# Editing a minibinder against an AgmX/PglI domain

A proline sat partway along an exposed strand of the target, with a helix rich in arginines on one side and more strands on the other. The target was the AgmX/PglI C-terminal domain-containing protein from Nannocystis sp., possibly just one domain of it.

The target sequence: MTIKKPWLLSVIIAVCAGTAHAGDGTGTIDKDKIREVVRAHIVEIRECYNATLASDPEAQGRVVIDFTIGPQGTVTQAAVGSSDMGEVAAPTCMRDAIQGWVFPAPSGGSVKVSYPFLLEPG

The starting 64-residue binder: EEEIKEFLLDNLRFNREQGFKGYIFQFDFDPDEGYSREEIDEIVEKYRKYFKKHRKELLELAEQ

Here is the predicted structure of the unmutated complex.
């Protein structure tokens, strides 16, 4: 490419995305690998729920945690995506636990995951 | 219906092996499938309703 054509500058700016790279949020990971990590840490999720059950033995609900697995496998962002628990301690505890987890590095960039847990009293 | 039952039994058996007093059901949605939050909530609610309706039967089967 020669730099002598001025109209190319405006096109080049738009194409600077010629940056067709990992990093546009379209990474991939095997869902079985996600399940394996979650099961390996399930005691942490259980501890969050046990704390609520100690004060409210009938506590129950659905909690969806939205988190991003970064290109290196660490969780770069975690949030309570939705919850019908009626209290915030257990969902917040679960989000905080997941923030510290490490997954296998995704291919091609980061991966956004929505992961539901259904909590039922015994 | 049989798919829901098998999923719930697998989770119940796992919780029993861990000695938990409550149950945690984990839902492994494939991130590549592009489920909306509404779709996720609807599916999870369907499984929750099935568990509540068949609780006694499922708990008995999980103990075998």
């Amino acid at each position: 490419m020669t730099i002598k054509k001025p109209w190319l500058l405006s096109v080049i700016i738009a194409v600077c995305a010629g940056t067709a790279h990992a990093g546009d949020g379209t990474g991939t990971i095997d869902k079985d690998k996600i399940r394996e990590v979650v099961r390996a840490h399930i005691v942490e999720i259980r501890e969050c729920y046990n704390a609520t059950l100690a004060s409210d033995p009938e506590a129950q609900g659905r909690v969806v945690i939205d988190f991003t697995i970064g290109p290196q496998g660490t969780v770069t962002q975690a949030a309570v995506g939705s919850s019908d628990m009626g209290e915030v301690a257990a969902p917040t505890c679960m989000r905080d636990a997941i923030q510290g987890w490490v997954f296998p590095a995704p291919s091609g960039g980061s991966v956004k995951v929505s992961y539901p847990f259904l909590l039922e009293p015994g | 219906e049989e798919e829901i039952k098998e999923f719930l039994l697998d989770n119940l058996r796992f919780n029993r092996e861990q000695g938990f007093k409550g149950y945690i059901f984990q839902f492994d949605f494939d991130p590549d499938e592009g489920y909306s939050r509404e779709e996720i909530d609807e599916i999870v609610e369907k499984y929750r309703k099935y568990f509540k309706k068949h609780r006694k039967e499922l708990l008995e089967l999980a103990e075998q």

Every structure and binding effect here was computed, and none was measured.

The binder laid its own strand, residues 23 to 27, against the stretch holding that proline, the target's Pro116, and flanked it with two helices. A script chose the edits, and each candidate was compared with the baseline, the best design up to that point. Edited residues always belong to the binder, and the partners they touched belong to the target.

## Glycine 22 to glutamate, phenylalanine 27 to tyrosine, arginine 48 to tyrosine

Gly22, in a loop, hydrogen-bonded to Arg46 through its backbone. Phe27 lay against Pro116 and Leu118, while Arg48, in the second helix, touched Leu118 and formed salt bridges with Asp84 and Glu120.

Predicted binding was essentially unchanged, and the baseline stayed. Glu22 gained a salt bridge to Arg46 and reached Tyr49, but Tyr27 left Leu118 and Tyr48 gave up the charge pairs. Gains and losses may have cancelled.

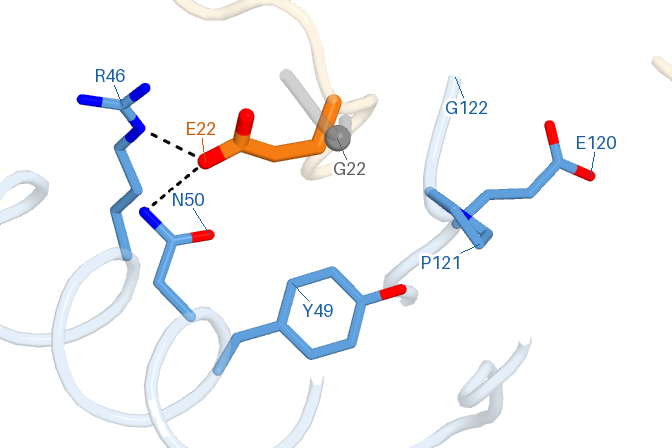
Glycine 22 to glutamate near Arg46, Tyr49 and Asn50, with the old side chain gray, the new one orange and target residues blue. Throughout, dashed lines are the polar contacts of just the one model drawn; the description keeps to bonds found in a majority of the models.

## Aspartate 10 to asparagine, phenylalanine 14 to tryptophan, valine 44 to isoleucine

In the first helix, Asp10 paired with Arg39 and Phe14 rested on Arg39 and Ile42. Across the binder, Val44 touched Arg62, Pro116 and Leu118.

This candidate underperformed in silico. Trp14 kept the same partners, but neutral Asn10 lost the salt bridge and Ile44 lost Leu118. Either loss could have mattered.

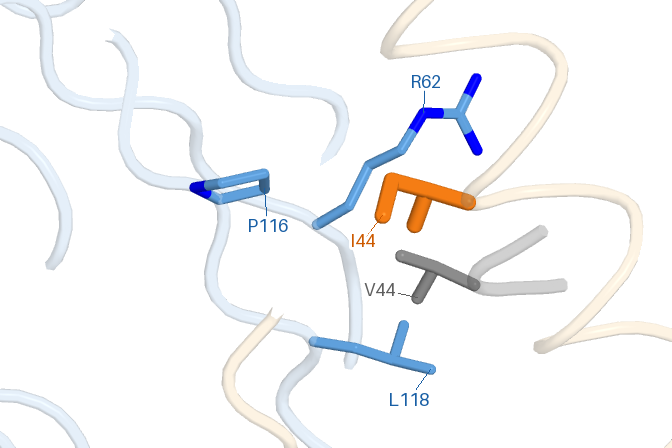
Valine 44 to isoleucine, with Arg62, Pro116 and Leu118.

## Phenylalanine 20 to valine, phenylalanine 29 to methionine, arginine 55 to tryptophan

The loop residues Phe20 and Phe29 leaned on Arg46 and Pro116, respectively. Arg55, in the second helix, hydrogen-bonded to the backbone of Pro121 and Gly122.

Predicted binding was reduced. Val20 and Met29 kept their partners, whereas Trp55 found no stable contact, suggesting that a rigid ring was a poor substitute for arginine's long polar reach.

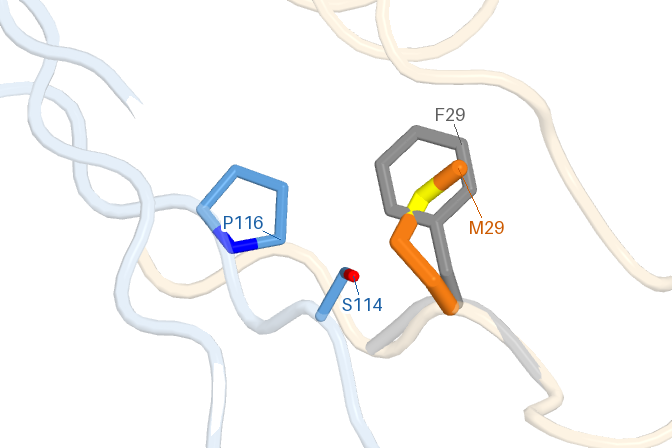
Phenylalanine 29 to methionine, beside Ser114 and Pro116.

## Phenylalanine 25 to leucine, aspartate 30 to arginine, arginine 55 to histidine

Phe25 paired backbones with Leu118, its ring covering that residue and Glu120. Asp30 touched Lys31 from a loop, and Arg55 held the target's tail.

The edits reduced predicted binding. Leu25 missed Glu120, His55 fell short of the tail, and Arg30 set a positive charge beside Lys31. Each was a plausible cost.

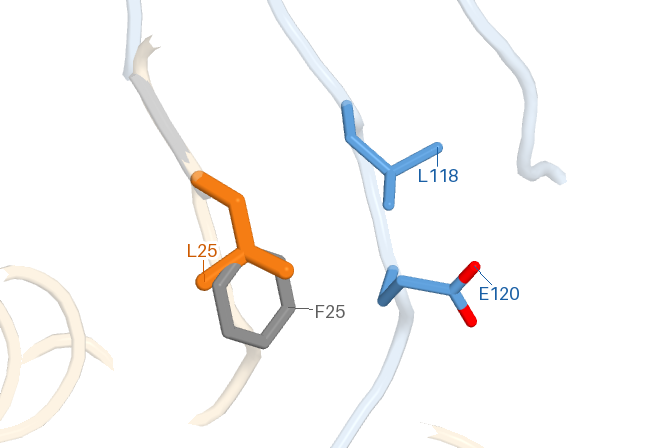
Phenylalanine 25 to leucine, next to Leu118 and Glu120.

## Phenylalanine 14 to tyrosine, lysine 21 to arginine, valine 44 to aspartate

Phe14 covered Arg39 and Ile42, Lys21 made a backbone bond to Gly122, and Val44 sat against Arg62, Pro116 and Leu118.

The candidate underperformed severely in silico, and no reliable bound arrangement emerged. Placing a charge against proline and leucine seemed the likeliest cause, though it was not tested alone.

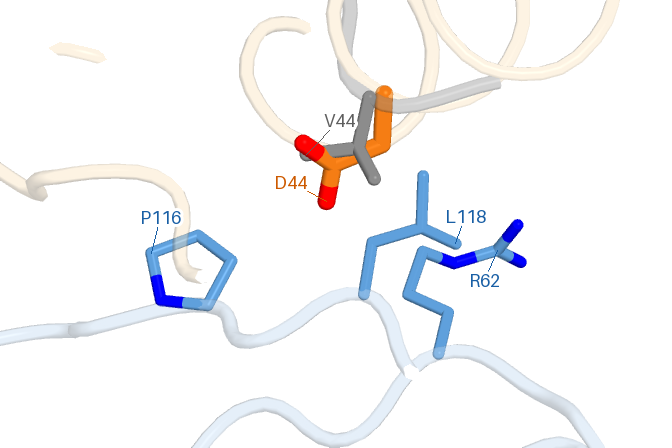
Valine 44 to aspartate, overlaid on the earlier pose with Arg62, Pro116 and Leu118.

## Glycine 22 to leucine, isoleucine 24 to leucine, phenylalanine 25 to tyrosine

Gly22 bonded to Arg46. On the strand, Ile24 nestled among Ile45, Arg46, Phe117 and Leu119, and Phe25 faced Leu118 and Glu120.

Predicted binding fell. Leu22 reached only Tyr49, Leu24 traded Arg46 for Ile42, and Tyr25 lost Glu120. Letting go of Arg46 at both 22 and 24 may have contributed.

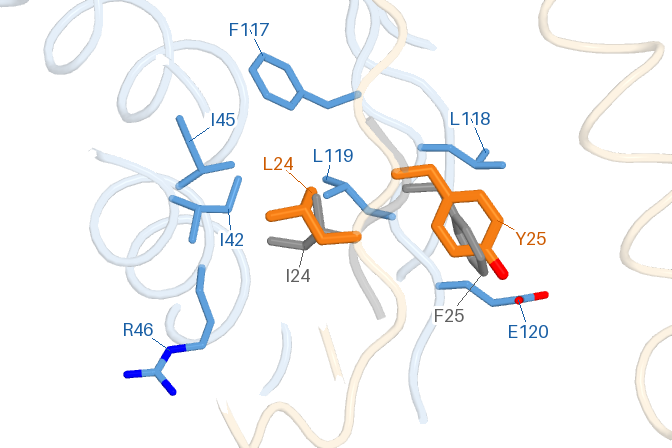
Isoleucine 24 to leucine and phenylalanine 25 to tyrosine, with Ile42, Ile45, Arg46 and Phe117 to Glu120.

## Glycine 22 to methionine

With no side chain, Gly22 offered only its backbone bond to Arg46.

This single edit outperformed the baseline in silico and was carried forward. Met22 spread across Arg46, Tyr49, Leu53 and Pro121. Its flexible, unbranched chain probably covered enough nonpolar surface to outweigh the lost hydrogen bond.

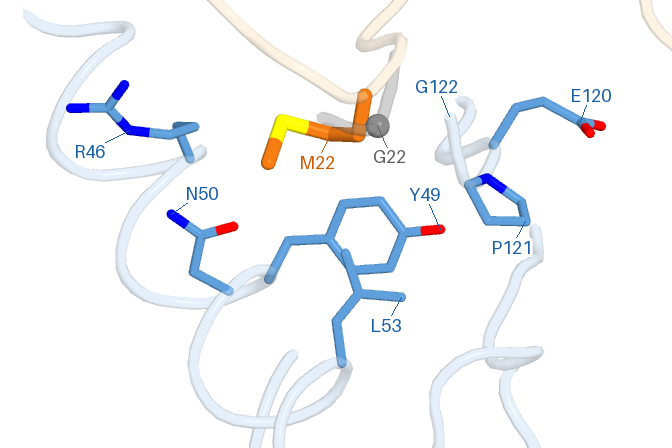
Glycine 22 to methionine, among Arg46, Tyr49, Leu53 and Pro121.

## Phenylalanine 14 to glutamate, aspartate 41 to glutamate, arginine 48 to tyrosine

Phe14 lay on Arg39 and Ile42. In the second helix, Asp41 formed a salt bridge with Arg62, and Arg48 touched Leu118.

Predicted binding was sharply reduced. Glu14 turned to Arg35, Glu41 left Arg62 for Ser82, and Tyr48 hydrogen-bonded to Gln60 and Glu120. The binder's Asp10 also lost Arg39. New polar bonds apparently could not replace the aromatic cover and original salt bridges.

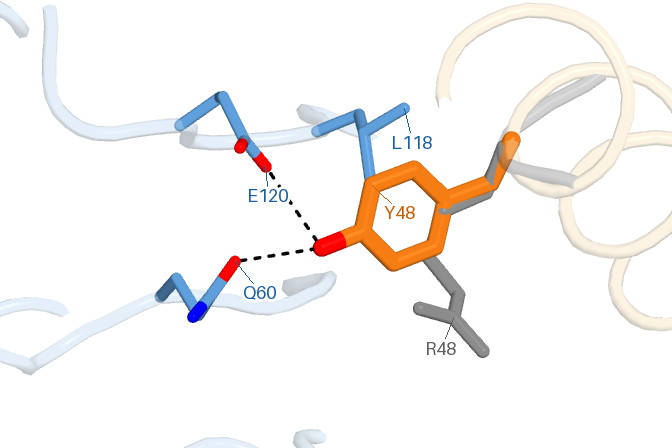
Arginine 48 to tyrosine near Gln60, Leu118 and Glu120, with the old binder overlaid on the new pose.

## Valine 44 to tyrosine

In this baseline, Val44 fitted against Arg62 and Pro116.

Predicted binding dropped steeply. Tyr44 touched Arg62 and Leu118 but lost Pro116, and the binder's Gln26 and Asp28 lost their hydrogen bonds to Tyr115. The ring was probably too bulky, disturbing the interface well beyond its own position.

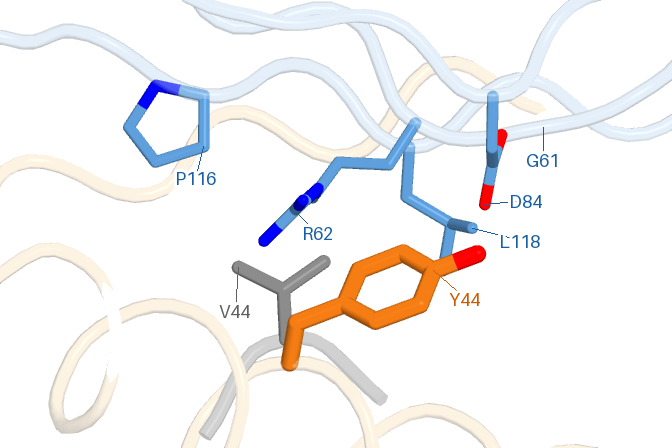
Valine 44 to tyrosine, with Arg62, Pro116 and Leu118.

## Aspartate 10 to asparagine, arginine 16 to phenylalanine, aspartate 30 to phenylalanine

Asp10 paired with Arg39, Arg16 in the same helix had no lasting partner, and Asp30 touched Lys31.

The result underperformed in silico. Asn10 only grazed Arg39, and Phe16 stayed off the target. Phe30 added Ile34 and Val113, but the binder's Pro31 lost Ile34. The missing salt bridge was again a suspect.

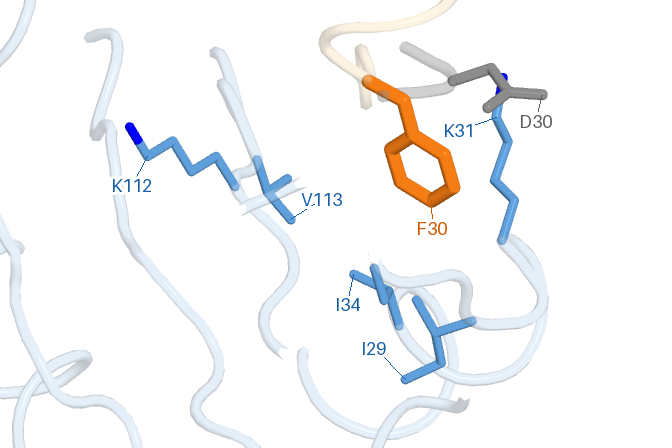
Aspartate 30 to phenylalanine near Lys31, Ile34 and Val113, with the old binder overlaid on the new pose.

## Glutamine 26 to methionine, aspartate 28 to tyrosine, aspartate 41 to tyrosine

Gln26 touched Arg39 and Phe117 and, like the loop's Asp28, hydrogen-bonded to Tyr115. Asp28 also paired with Arg35, and Asp41 with Arg62.

Predicted binding was reduced. Met26 added Val38 and Ile42, Tyr28 reached Ile34 and Val113, and Tyr41 spread toward Val64 and Ser82. Broader contact evidently did not suffice, perhaps because the aspartates' salt bridges were gone.

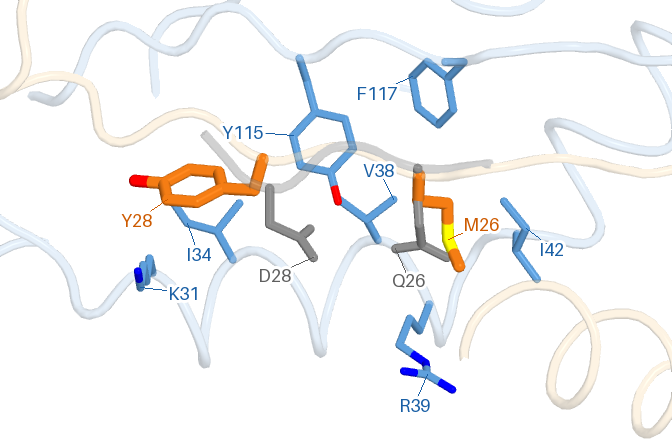
Glutamine 26 to methionine and aspartate 28 to tyrosine, with Lys31, Ile34, Val38, Ile42 and Tyr115.

## Phenylalanine 20 to tyrosine, arginine 37 to histidine, isoleucine 40 to valine

Phe20 touched Ile42, Val43 and Arg46. In the second helix, Arg37 paired with Asp66 and lay over Gly81, while Ile40 met Pro116.

This candidate underperformed by a wide margin in silico. Tyr20 lost Val43, Val40 kept Pro116, and His37 made only a hydrogen bond where the salt bridge had been. Losing that charge pair may have been costly.

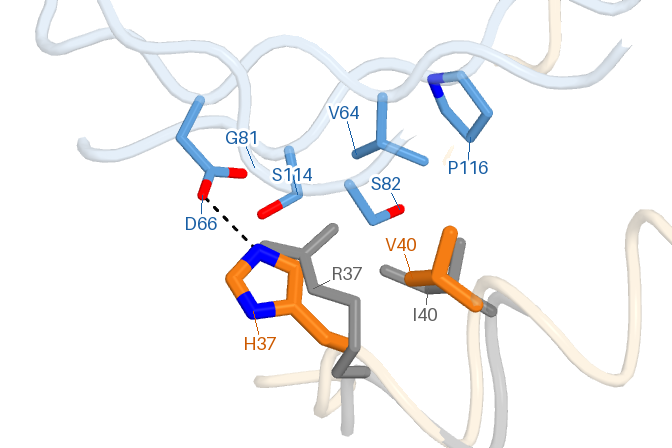
Arginine 37 to histidine and isoleucine 40 to valine, near Asp66, Gly81 and Pro116.

## Phenylalanine 20 to leucine, glutamine 26 to methionine, lysine 52 to arginine

Phe20 lay along Ile42, Val43 and Arg46, and Gln26 met Arg39, Tyr115 and Phe117. Lys52, in the second helix, bonded to Gln60 and Glu120.

Predicted binding improved, and all three edits entered the baseline. Leu20 kept only Arg46, Arg52 preserved lysine's bonds, and Met26 extended to Val38 and Ile42. A nonpolar chain plausibly suited that greasy groove, although no candidate isolated it.

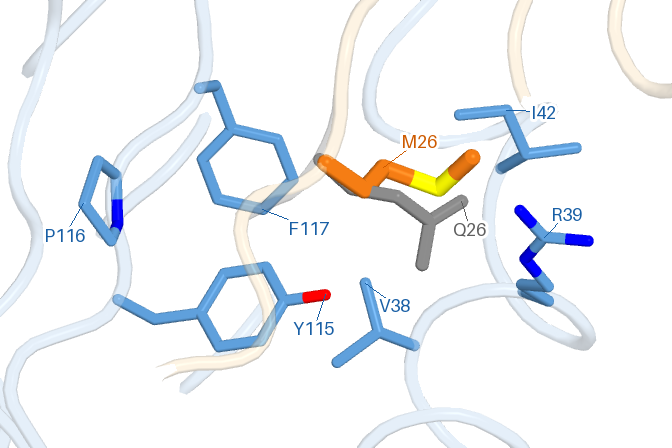
Glutamine 26 to methionine among Val38, Ile42, Tyr115 and Phe117, with the old binder overlaid on the new pose.

## Phenylalanine 25 to leucine, phenylalanine 27 to isoleucine, glutamate 33 to tryptophan

Both strand phenylalanines covered Leu118, and Phe27 also met Pro116. Glu33, in a loop, had no regular partner.

A large reduction in predicted binding followed. Leu25 and Ile27 kept those contacts and Trp33 made none, yet the binder's Met22, Asp28 and Ile40 lost contacts. The rings may have braced the binder's own fold.

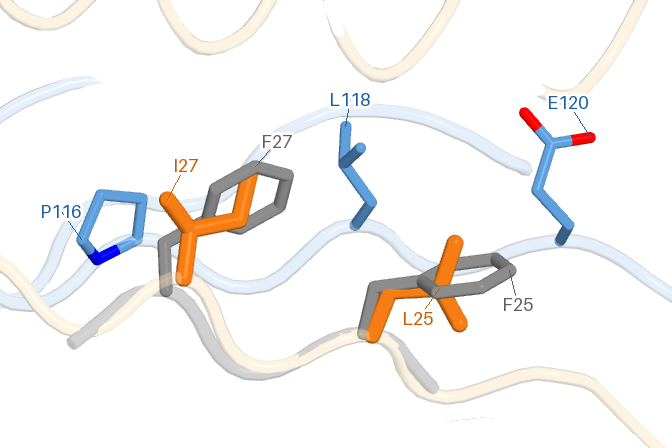
Phenylalanine 27 to isoleucine and phenylalanine 25 to leucine, with Pro116, Leu118 and Glu120.

## Glutamate 2 to glutamine, aspartate 30 to phenylalanine, aspartate 41 to tyrosine

Glu2, in the first helix, was clear of the target. Asp30 touched Lys31, and Asp41 paired with Arg62.

The candidate underperformed in silico. Gln2 remained clear, and Tyr41 touched Arg62 without a salt bridge. Phe30 reached Ile34 and Val113 but seemed to displace the binder's Pro31 from Ile34 and Val111.

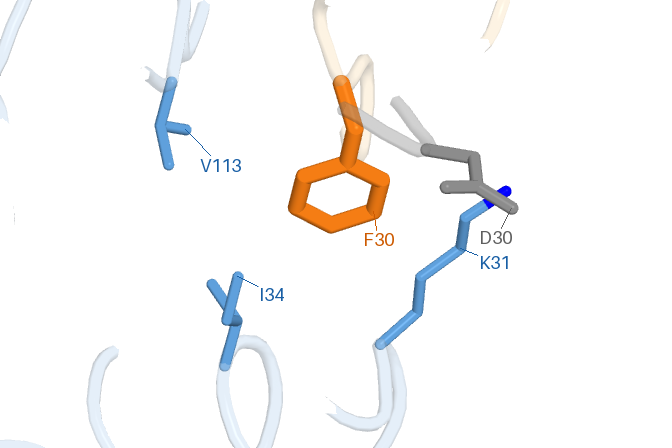
Aspartate 30 to phenylalanine, beside Lys31, Ile34 and Val113.

## Arginine 52 to leucine

Arg52 hydrogen-bonded to Gln60 and formed a salt bridge with Glu120.

Predicted binding was about unchanged, so arginine stayed. Leu52 merely brushed Glu120, suggesting that these polar bonds contributed little, as is common where water competes for them.

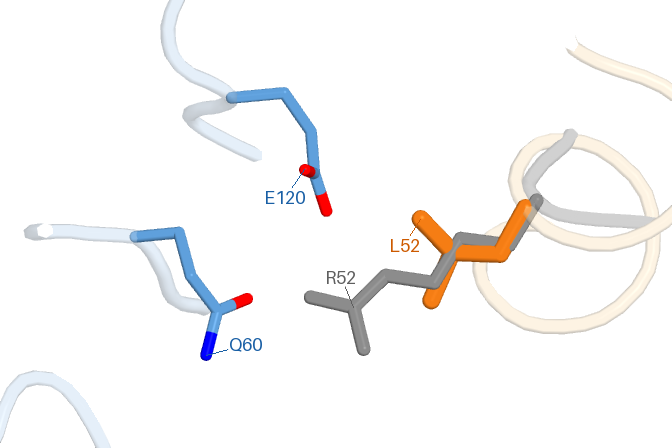
Arginine 52 to leucine, near Gln60 and Glu120.

## Methionine 22 to proline, methionine 26 to isoleucine, arginine 37 to lysine

Met22 spanned Arg46, Tyr49, Leu53 and Pro121. Met26 filled the groove by Ile42, and Arg37 held Asp66 and Gly81.

Predicted binding was greatly reduced. Pro22 kept most partners, but Ile26 lost Ile42 and Lys37 made no persistent contact. Positive charge alone apparently could not hold Asp66.

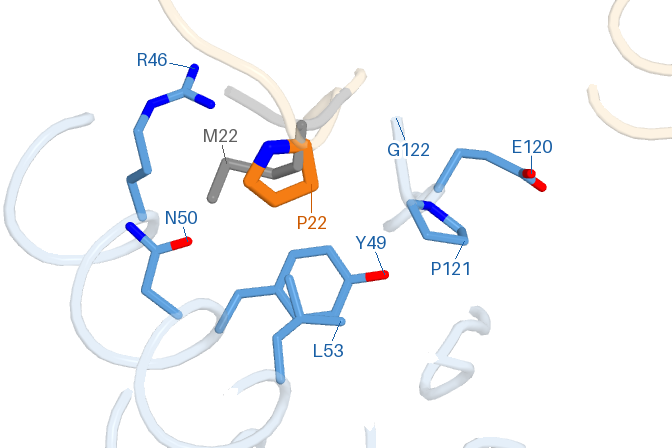
Methionine 22 to proline, with Arg46, Tyr49, Leu53 and Pro121.

## Glutamate 38 to lysine, tyrosine 47 to histidine, glutamate 63 to lysine

All three sat in the second helix without steady contact with the target.

The candidate outperformed the baseline in silico and replaced it. The new side chains made no steady contact either, so contacts did not explain the gain. Altered overall charge or helix stability might have played a part.

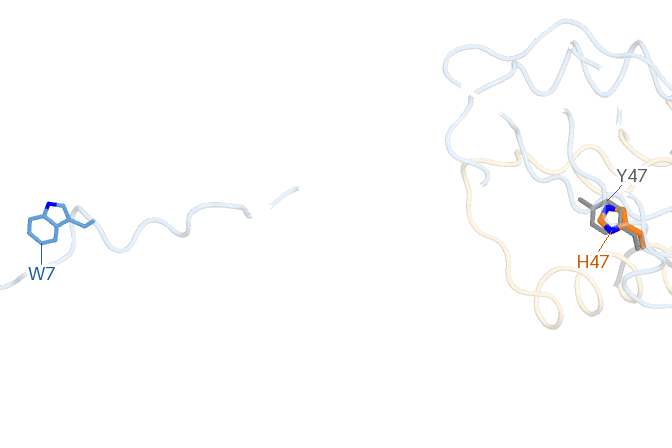
Tyrosine 47 to histidine, drawn with the target's Trp7.

## Phenylalanine 25 to valine, arginine 37 to asparagine, arginine 52 to histidine

Phe25 lay on Leu118, Arg37 paired with Asp66, and Arg52 bonded to Gln60 and Glu120.

Predicted binding was reduced. Val25 kept Leu118 and His52 still bonded to Glu120, but Asn37 disengaged, and the binder's Asp41 lost its close packing with Arg62. Since position 52 had tolerated leucine, the other edits were likelier causes.

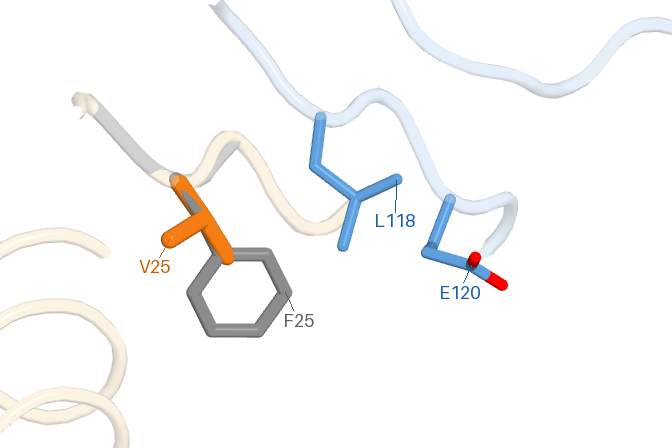
Phenylalanine 25 to valine, beside Leu118 and Glu120.

## The final design

The overall best carried Leu20, Met22, Met26, Lys38, His47, Arg52 and Lys63. It far outperformed the start in silico, with a confidently modelled interface.

Its sequence: EEEIKEFLLDNLRFNREQGLKMYIFMFDFDPDEGYSRKEIDEIVEKHRKYFRKHRKELLELAKQ

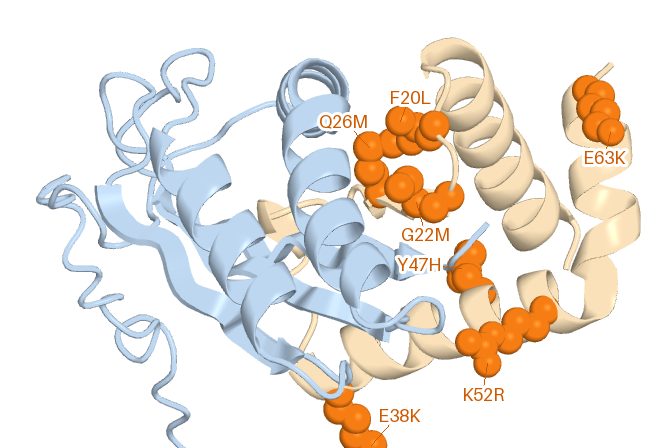
The final complex, with the target pale blue, the binder pale orange and the side chains that differ from the start as orange spheres.

## What this target wants

The predictions favored a binder strand whose residues 23, 25 and 27 paired backbones with the target's Glu120, Leu118 and Pro116, with phenylalanine at 25 and 27 and isoleucine at 24. They favored flexible nonpolar chains nearby: methionine at 22 over the target's Tyr49 and Leu53 and, less certainly, at 26 against Val38 and Ile42. Position 44 was best left as a small nonpolar valine.

Around that core, the better-predicted designs kept Phe14 on the target's helix, Arg55 at its tail, Arg37 facing Asp66, and aspartates at 10, 28 and 41 near its arginines. That evidence came from combined edits, whereas the tolerance of position 52 was tested alone. The predictions argued against bulk or charge at 44, shrinking the strand's rings, and trading those aspartates for aromatics simply to touch more surface.